The surface this binder covers lies on a bacterial DAC domain-containing protein, where part of a helix, a stretch of strand and the neighboring loops come together. It mixes nonpolar side chains with small polar and acidic ones.

Target sequence: MAEEIAEALDRLSRASTGAIIAVEGDIGLEEFITTGVPMEAKVSADLLTTIFTPYSPLHDGAVLIRGDQIIGAGCVLPLTQFKVADKSLGTRHRAALGLSEETDATVLVVSEETSTISVASHGLLYRHLTPQQVRDLLSGAVSHLEGGERVTQPAT

The binder is a 63-residue minibinder with two helices.

Starting sequence: SKEEELKRLKEEYRRLGRELVRVVEKLEATKDPKERERLRKEEDRVLRRMQEVKEKIKKIEAQ

The predicted pose of the binder on its target:
């Protein structure tokens, strides 16, 4: 699972292809599957790359992963309700932050504009990650990332 | 009825999603260049059909 995701992120980043992948924690993501296509597919770099290809109808939505299975694609995620002043952060980053605020999911983002890999977790954003850093996080080789940023501000 | 047509289209969209998975799995298992080219064309066909079904769903939901 972690190896295949890291390979997909490497391919997508090299191709400057936007992507958003939510890895389920203890809180289930079932409610978001109905906005997309339910799947029962083993996580693979080829399938993830195909899903996010720009001419795919699934490109604009999120992939949801439970364990080693893709459970949904093309899924609509909640955007963060807080203000995000950093103009370099796009809609995929806002969705990743939103889901990571409401759940314990680890949400992975590839920017189509900068080709950078980010992770949103517990409302924090970790930027400029390598595929290896994501692999280590998802495989449990490390328990957490360092340098998480609070990029949101509570509405006043 | 619009409700019956919408249900049928959503079921077709899900069926096409499962077909896409099957095609990608066959691509992963196949090394023969000619068979891989055939499977990539099939992959493109499934993706185009999914786009068509998605657009039909959008039109009905907008009415």
């Amino acid at each position: 699972m972690a190896e295949e995701i890291a390979e997909a992120l490497d391919r997508l980043s090299r191709a400057s292809t936007g992507a958003i992948i939510a890895v389920e924690g203890d809180i289930g993501l079932e409610e978001f599957i109905t906005t997309g296509v339910p799947m029962e597919a083993k996580v693979s770099a080829d399938l993830l790359t195909t899903i996010f290809t720009p001419y795919s109808p699934l490109h604009d939505g999120a992939v949801l992963i439970r364990g080693d299975q893709i459970i949904g694609a093309g899924c609509v995620l909640p955007l963060t309700q807080f203000k995000v002043a950093d103009k370099s952060l796009g809609t995929r980053h806002r969705a990743a932050l939103g889901l990571s605020e409401e759940t314990d999911a680890t949400v992975l983002v590839v920017s189509e504009e900068t080709s950078t890999i980010s992770v949103a977790s517990h409302g924090l954003l970790y930027r400029h990650l390598t595929p290896q850093q994501v692999r280590d996080l998802l495989s449990g080789a490390v328990s957490h990332l360092e340098g998480g940023e609070r990029v949101t501000q509570p509405a006043t | 009825s619009k409700e019956e047509e919408l249900k049928r289209l959503k079921e077709e969209y899900r069926r096409l999603g499962r077909e896409l998975v099957r095609v990608v799995e066959k691509l992963e298992a196949t090394k023969d260049p000619k068979e891989r080219e055939r499977l990539r064309k099939e992959e493109d066909r499934v993706l185009r059909r999914m786009q068509e079904v998605k657009e039909k769903i959008k039109k009905i939901e907008a009415q």

All structures and binding effects described here are computed, and none has been measured. The starting design has no reliably modelled position on the target, and it serves as the best design so far until another outdoes it.

## Design 1: E43K+L47A

Would E43K+L47A, in the binder's second helix, change how it binds the target?

Result: Yes, it is predicted to bind more weakly. One swap reverses a charge and the other trims a nonpolar side chain. Neither version settles into a dependable position, so contacts cannot explain the loss. Both swaps are dropped.

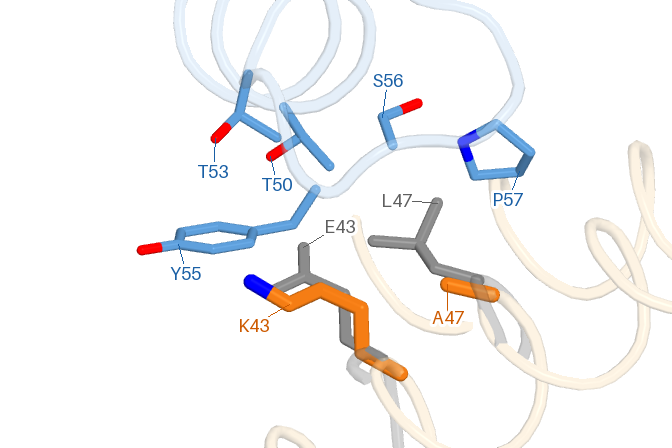
Binder swaps E43K+L47A, with old side chains in gray, new ones in orange, and target T50, T53, Y55, S56 and P57 in blue. Only one of the repeated predictions is pictured each time, with dashes for its possible hydrogen bonds; the text follows the consensus of the predictions, so the two can differ.

## Design 2: L20M

Does L20M, in the first helix, make this a better binder?

Result: No, a worse one by prediction. Methionine is longer and more flexible than leucine, but with the binder's placement uncertain, the cause is unclear. Leucine stays.

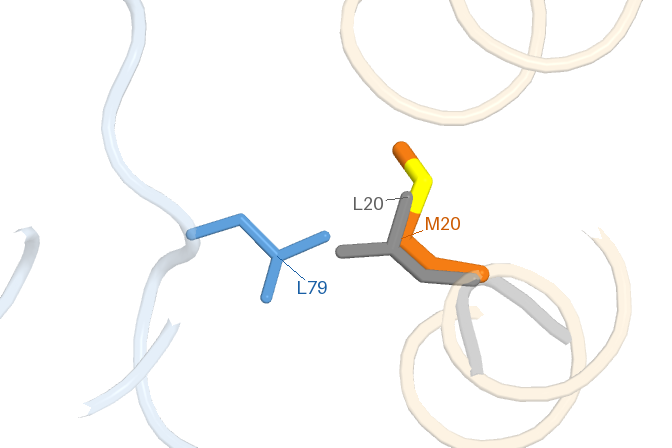
Binder swap L20M near target L79, with the old binder laid onto the new pose.

## Design 3: G17D

Would G17D, also in the first helix, hurt how the binder sticks?

Result: Yes, it is predicted to hurt. Aspartate adds a negative charge where there was no side chain. No trustworthy contacts show why that matters, and the swap is discarded.

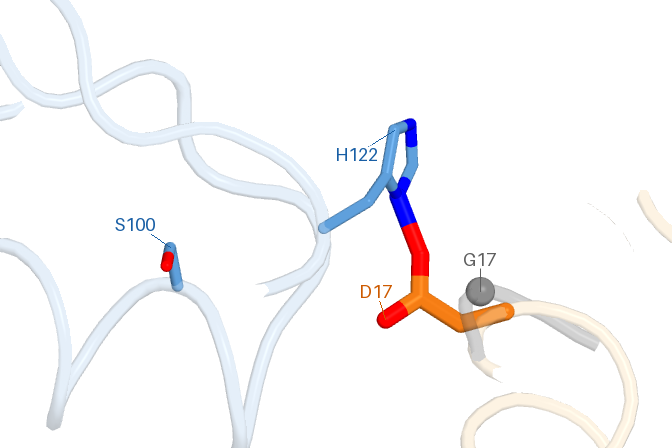
Binder swap G17D near target S100 and H122, with the old binder superimposed on the new pose.

## Design 4: E43D+L47Y

Is binding enhanced by E43D+L47Y in the binder's second helix?

Result: No, predicted binding is diminished. A shorter acid arrives together with a large aromatic side chain, so neither can be blamed alone. The placement remains unresolved, and neither swap is kept.

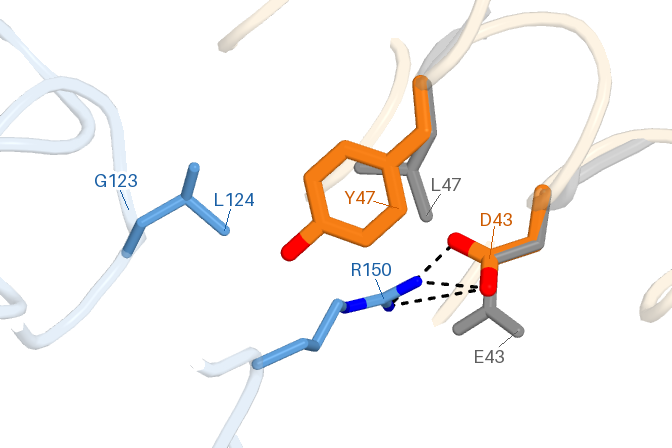
Binder swaps E43D+L47Y near target G123, L124 and R150, with the old binder laid onto the new pose.

## Design 5: E28D

Would E28D, late in the binder's first helix, be expected to raise or lower binding?

Result: Lower it, most likely. Aspartate keeps the charge but shortens its reach, though no dependable contact ties that to the loss. The starting design remains the best design so far.

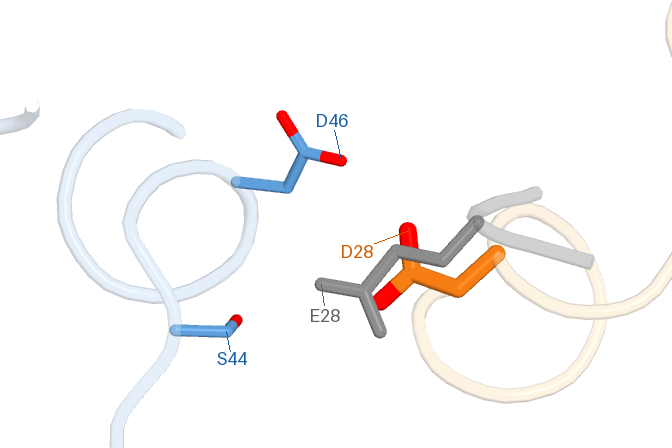
Binder swap E28D with target S44 and D46.

## Design 6: M50W

Which label fits M50W, in the binder's second helix: better, worse or tie?

Result: Worse, as computed. A rigid, bulky ring may be harder to accommodate than flexible methionine, but the modelled complex is too uncertain to confirm this. Methionine stays.

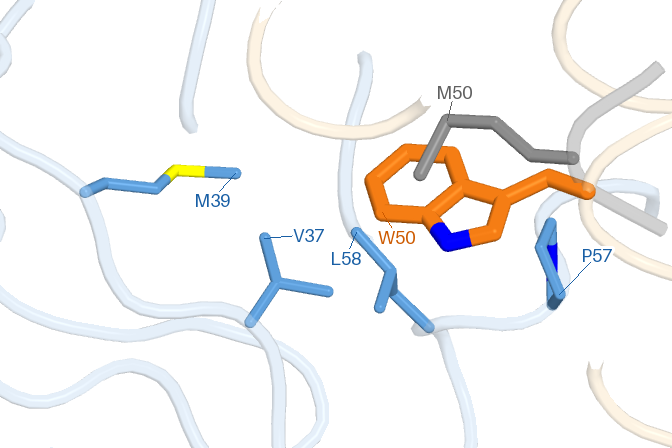
Binder swap M50W with target V37, M39, P57 and L58.

## Design 7: G17L

Would G17L, in the first helix, leave the binder holding the target any differently?

Result: Yes, it is predicted to hold more strongly. The binder now takes a well-defined position, with its L17 resting against V37 and M39 on the target's strand. A nonpolar side chain plausibly suits this greasy patch better than glycine or aspartate, and leucine also favors a helix more than either. This becomes the best design so far.

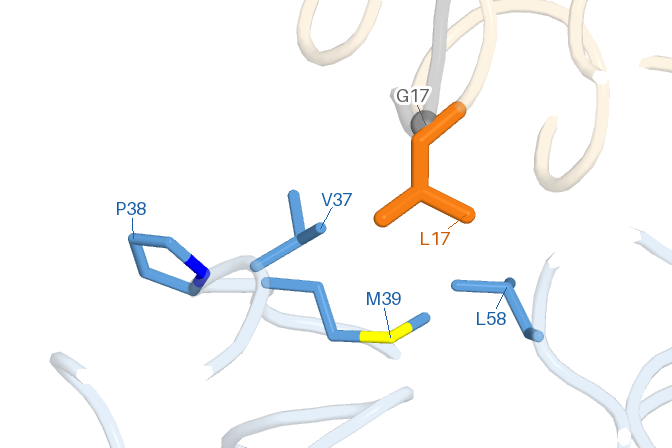
Binder swap G17L with target V37, P38, M39 and L58.

## Design 8: R14Y

Does R14Y, one turn earlier on that helix, improve the binder?

Result: No, it is predicted to be far worse. Binder R14 only grazes target V37 and P38, yet with tyrosine the binder can no longer be placed reliably. Such light contacts do not explain so large a loss. Arginine stays.

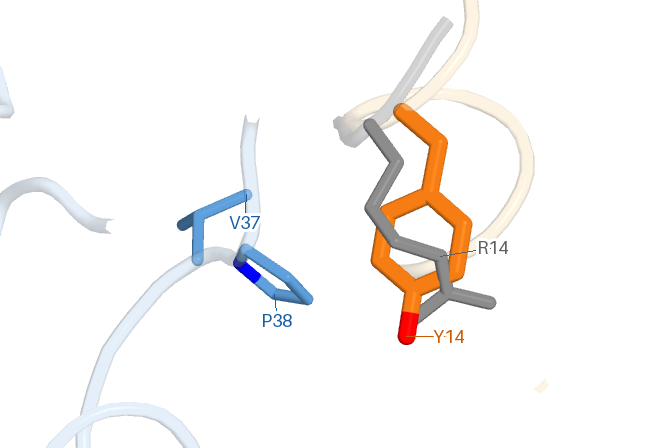
Binder swap R14Y near target V37 and P38, with the variant laid onto the earlier design's pose.

## Design 9: V24N

Would V24N, in the first helix, hurt the binder's grip?

Result: Yes, it is predicted to hurt badly. Binder V24 nestles against D46, L47 and T50 of the target's helix, and with asparagine the defined binding position disappears. Burying a polar amide beside the target's leucine is probably costly, and asparagine is also a poor helix former. Valine stays.

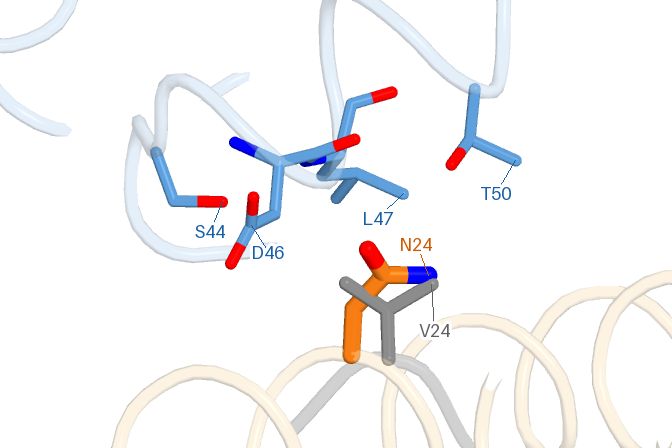
Binder swap V24N with target S44, D46, L47 and T50.

## Design 10: L17A

Is binding enhanced by L17A in the binder's first helix?

Result: Yes, modelled binding is enhanced. Alanine keeps the contact with target V37 but gives up M39. Meanwhile, binder R14 now sits firmly against target V37 and P38, and binder V21 trades target L47 for M39.

Alanine may keep leucine's nonpolar, helix-friendly character while letting the helix settle closer to the strand. A17 is carried forward.

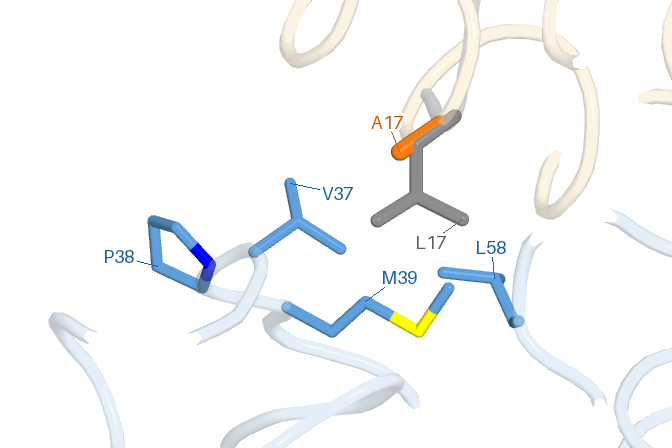
Binder swap L17A with target V37, P38, M39 and L58.

## Design 11: Q51W

Relative to the best design so far, would Q51W in the binder's second helix raise or lower binding?

Result: Raise it, and by a large predicted margin. Glutamine leans on target P57. Tryptophan spreads across target Y55, S56 and P57 and forms a hydrogen bond to the backbone of Y55, although binder E43 loses touch with target T50.

The gain probably reflects tryptophan's two talents: a broad ring to cover the loop and an NH group to bond with it. W51 is kept.

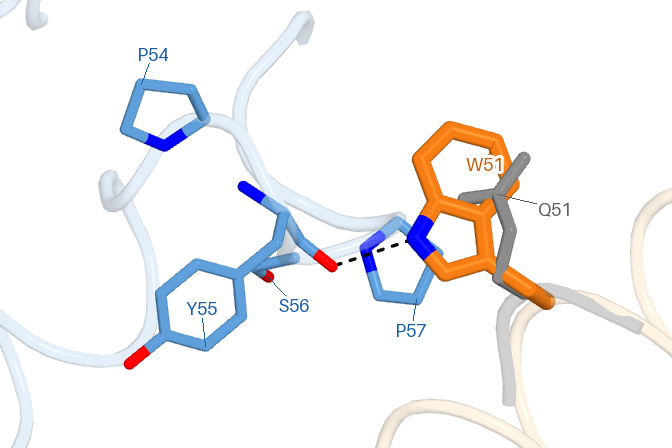
Binder swap Q51W with target P54, Y55, S56 and P57.

## Design 12: R22S+L47F

Is R22S+L47F, with one swap in each binder helix, better, worse or a tie?

Result: Better, by prediction. Binder position 22 has no lasting target contact before or after. At binder position 47, leucine meets target Y55 and S56, while phenylalanine also reaches T50, T53 and P57. Binder K54 gains a salt bridge to target D60, and binder L20 eases away from target T50.

A ring spanning the target's helix and loop is a plausible benefit, but neither swap is tested alone, so the credit belongs to the pair. Both are carried forward.

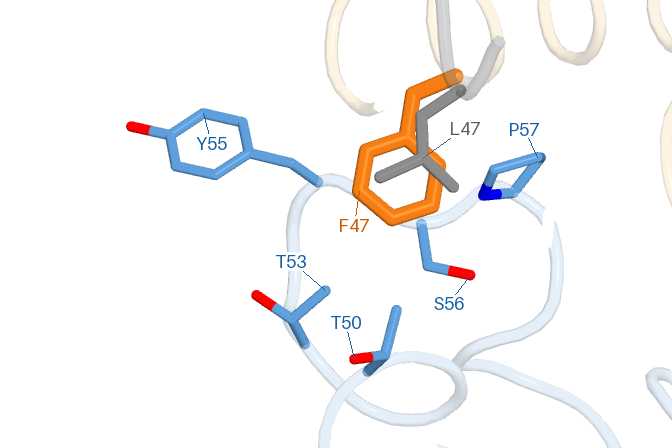
Binder swap L47F with target T50, T53, Y55, S56 and P57.

## Design 13: L20M

Would L20M, made in the first helix of the best design so far, change its binding?

Result: Yes, it is expected to bind more weakly. Binder L20 only brushes target T50 and L58. Methionine presses against target L47, while binder F47 loses contact with target T53. The longer side chain may disturb the fit nearby, though that would not by itself explain the loss in design 2. Leucine stays.

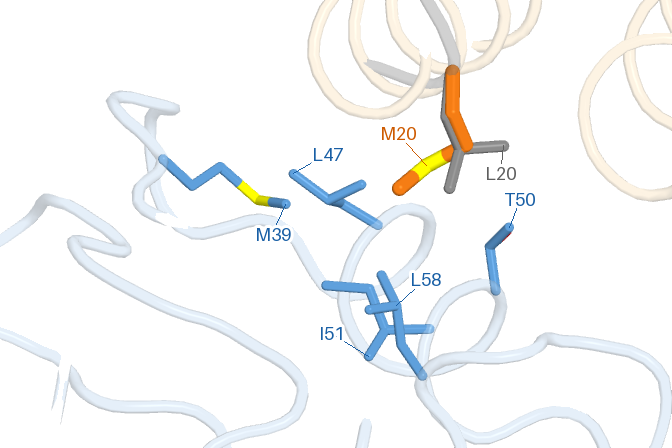
Binder swap L20M with target M39, L47, T50, I51 and L58.

## Design 14: R14Y+L20M

Does R14Y+L20M, both in the first helix, make a better binder?

Result: No, the prediction is a far worse one. Beforehand, binder R14 lies against target V37 and P38, and binder L20 skims target T50 and L58. Afterward, there is no credible placement. Each swap has done harm alone, and the larger loss with R14Y in design 8 suggests that tyrosine contributes more. Both are dropped.

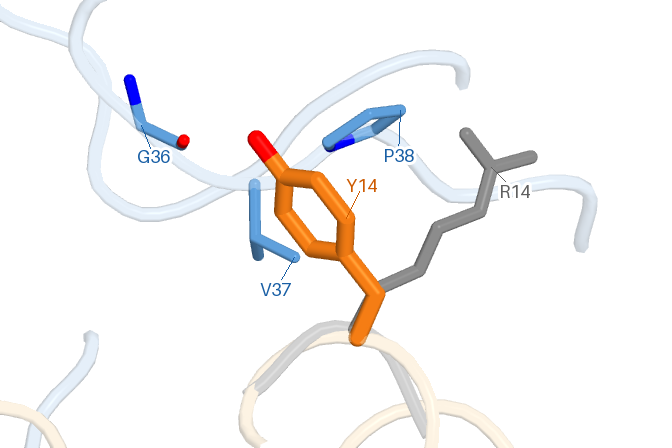
Binder swap R14Y near target G36, V37 and P38, with the variant superimposed on the earlier design's pose.

## Design 15: E28L+K54M

Would E28L+K54M, one swap in each helix, hurt how the binder sticks?

Result: Yes, it is predicted to hurt greatly. Binder E28 hydrogen-bonds to target S44 and lies against D46, despite their like charges. Binder K54 rests on target P57, hydrogen-bonds to its backbone and forms the salt bridge with D60.

Leucine and methionine side chains cannot make these polar bonds, which may be why the binder loses its defined position. The share due to each swap is unknown, and neither is kept.

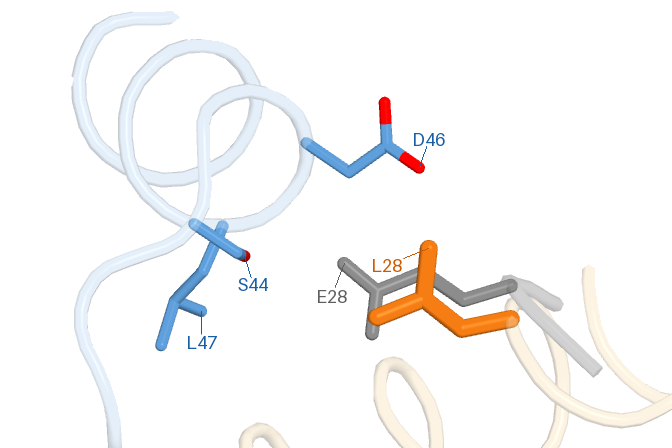
Binder swap E28L with target S44, D46 and L47.

## Design 16: E61K

Is binding enhanced by E61K, near the end of the binder's second helix?

Result: No, computed binding is diminished. Neither side chain stays in touch with the target, so contacts do not explain this. The charge reversal might affect the binder's own lysine-rich helix. Glutamate stays.

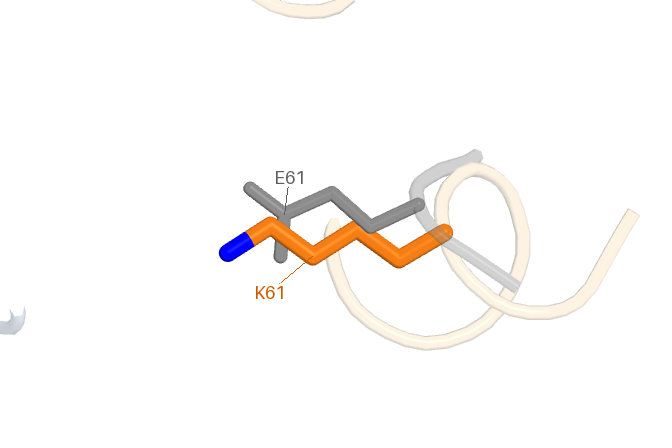
Binder swap E61K, with no target residue close enough to draw.

## Design 17: R15L

Would R15L, in the binder's first helix, be expected to raise or lower binding?

Result: Neither; predicted binding is about the same. Unlike its neighbor R14, binder position 15 makes no persistent target contact with either side chain, which probably explains the tolerance. The swap is not adopted.

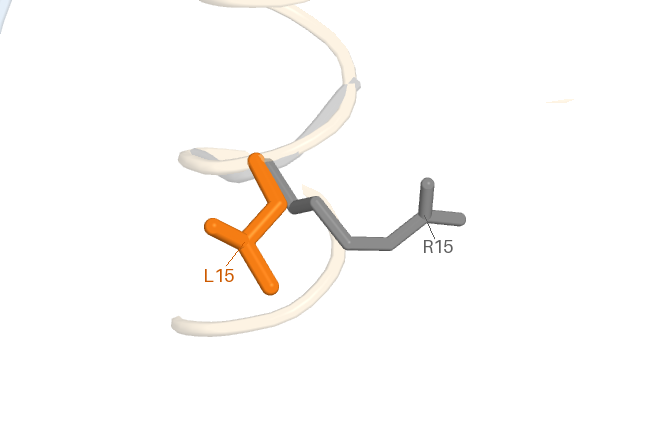
Binder swap R15L, with no target residue near enough to show.

## What this target wants

The best design overall is design 12, which carries G17A+R22S+L47F+Q51W. It has a confidently modelled interface and is predicted to bind far better than the start.

Final sequence: SKEEELKRLKEEYRRLARELVSVVEKLEATKDPKERERLRKEEDRVFRRMWEVKEKIKKIEAQ

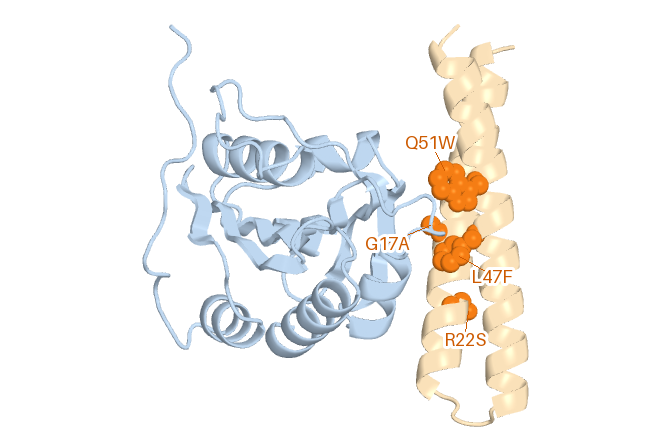
The whole final complex, with the target in pale blue, the binder in pale orange and side chains that differ from the start as orange spheres.

Along the binder's first helix, the predictions favor compact nonpolar side chains at the center of the interface. Alanine does best of those tried at position 17, against target V37. Binder V21 meets target M39, A41 and L47, while binder V24 meets target D46, L47 and T50. Larger residues flank them: binder Y13 on target V37 and L58, and binder R14 on target V37 and P38.

Along the second helix, the predictions favor aromatic rings over the target's loop. The clearest case is binder W51, which bonds to the backbone of target Y55 and, in the final complex, covers S56, P57 and H59. Binder F47, favored together with S22, spans the target's helix and loop, and binder M50 lies on target P57 and L58. At the edges, the predictions favor keeping the polar pair of binder E28, bonded to target S44, and binder K54, bonded to target P57 and D60.

In the binder, they argue against aspartate at 17, asparagine at 24, tyrosine at 14, methionine at 20, lysine at 61, and making 28 and 54 nonpolar together. E28D, M50W, E43K+L47A and E43D+L47Y are also disfavored, though they are tried only on the starting design, whose placement is uncertain.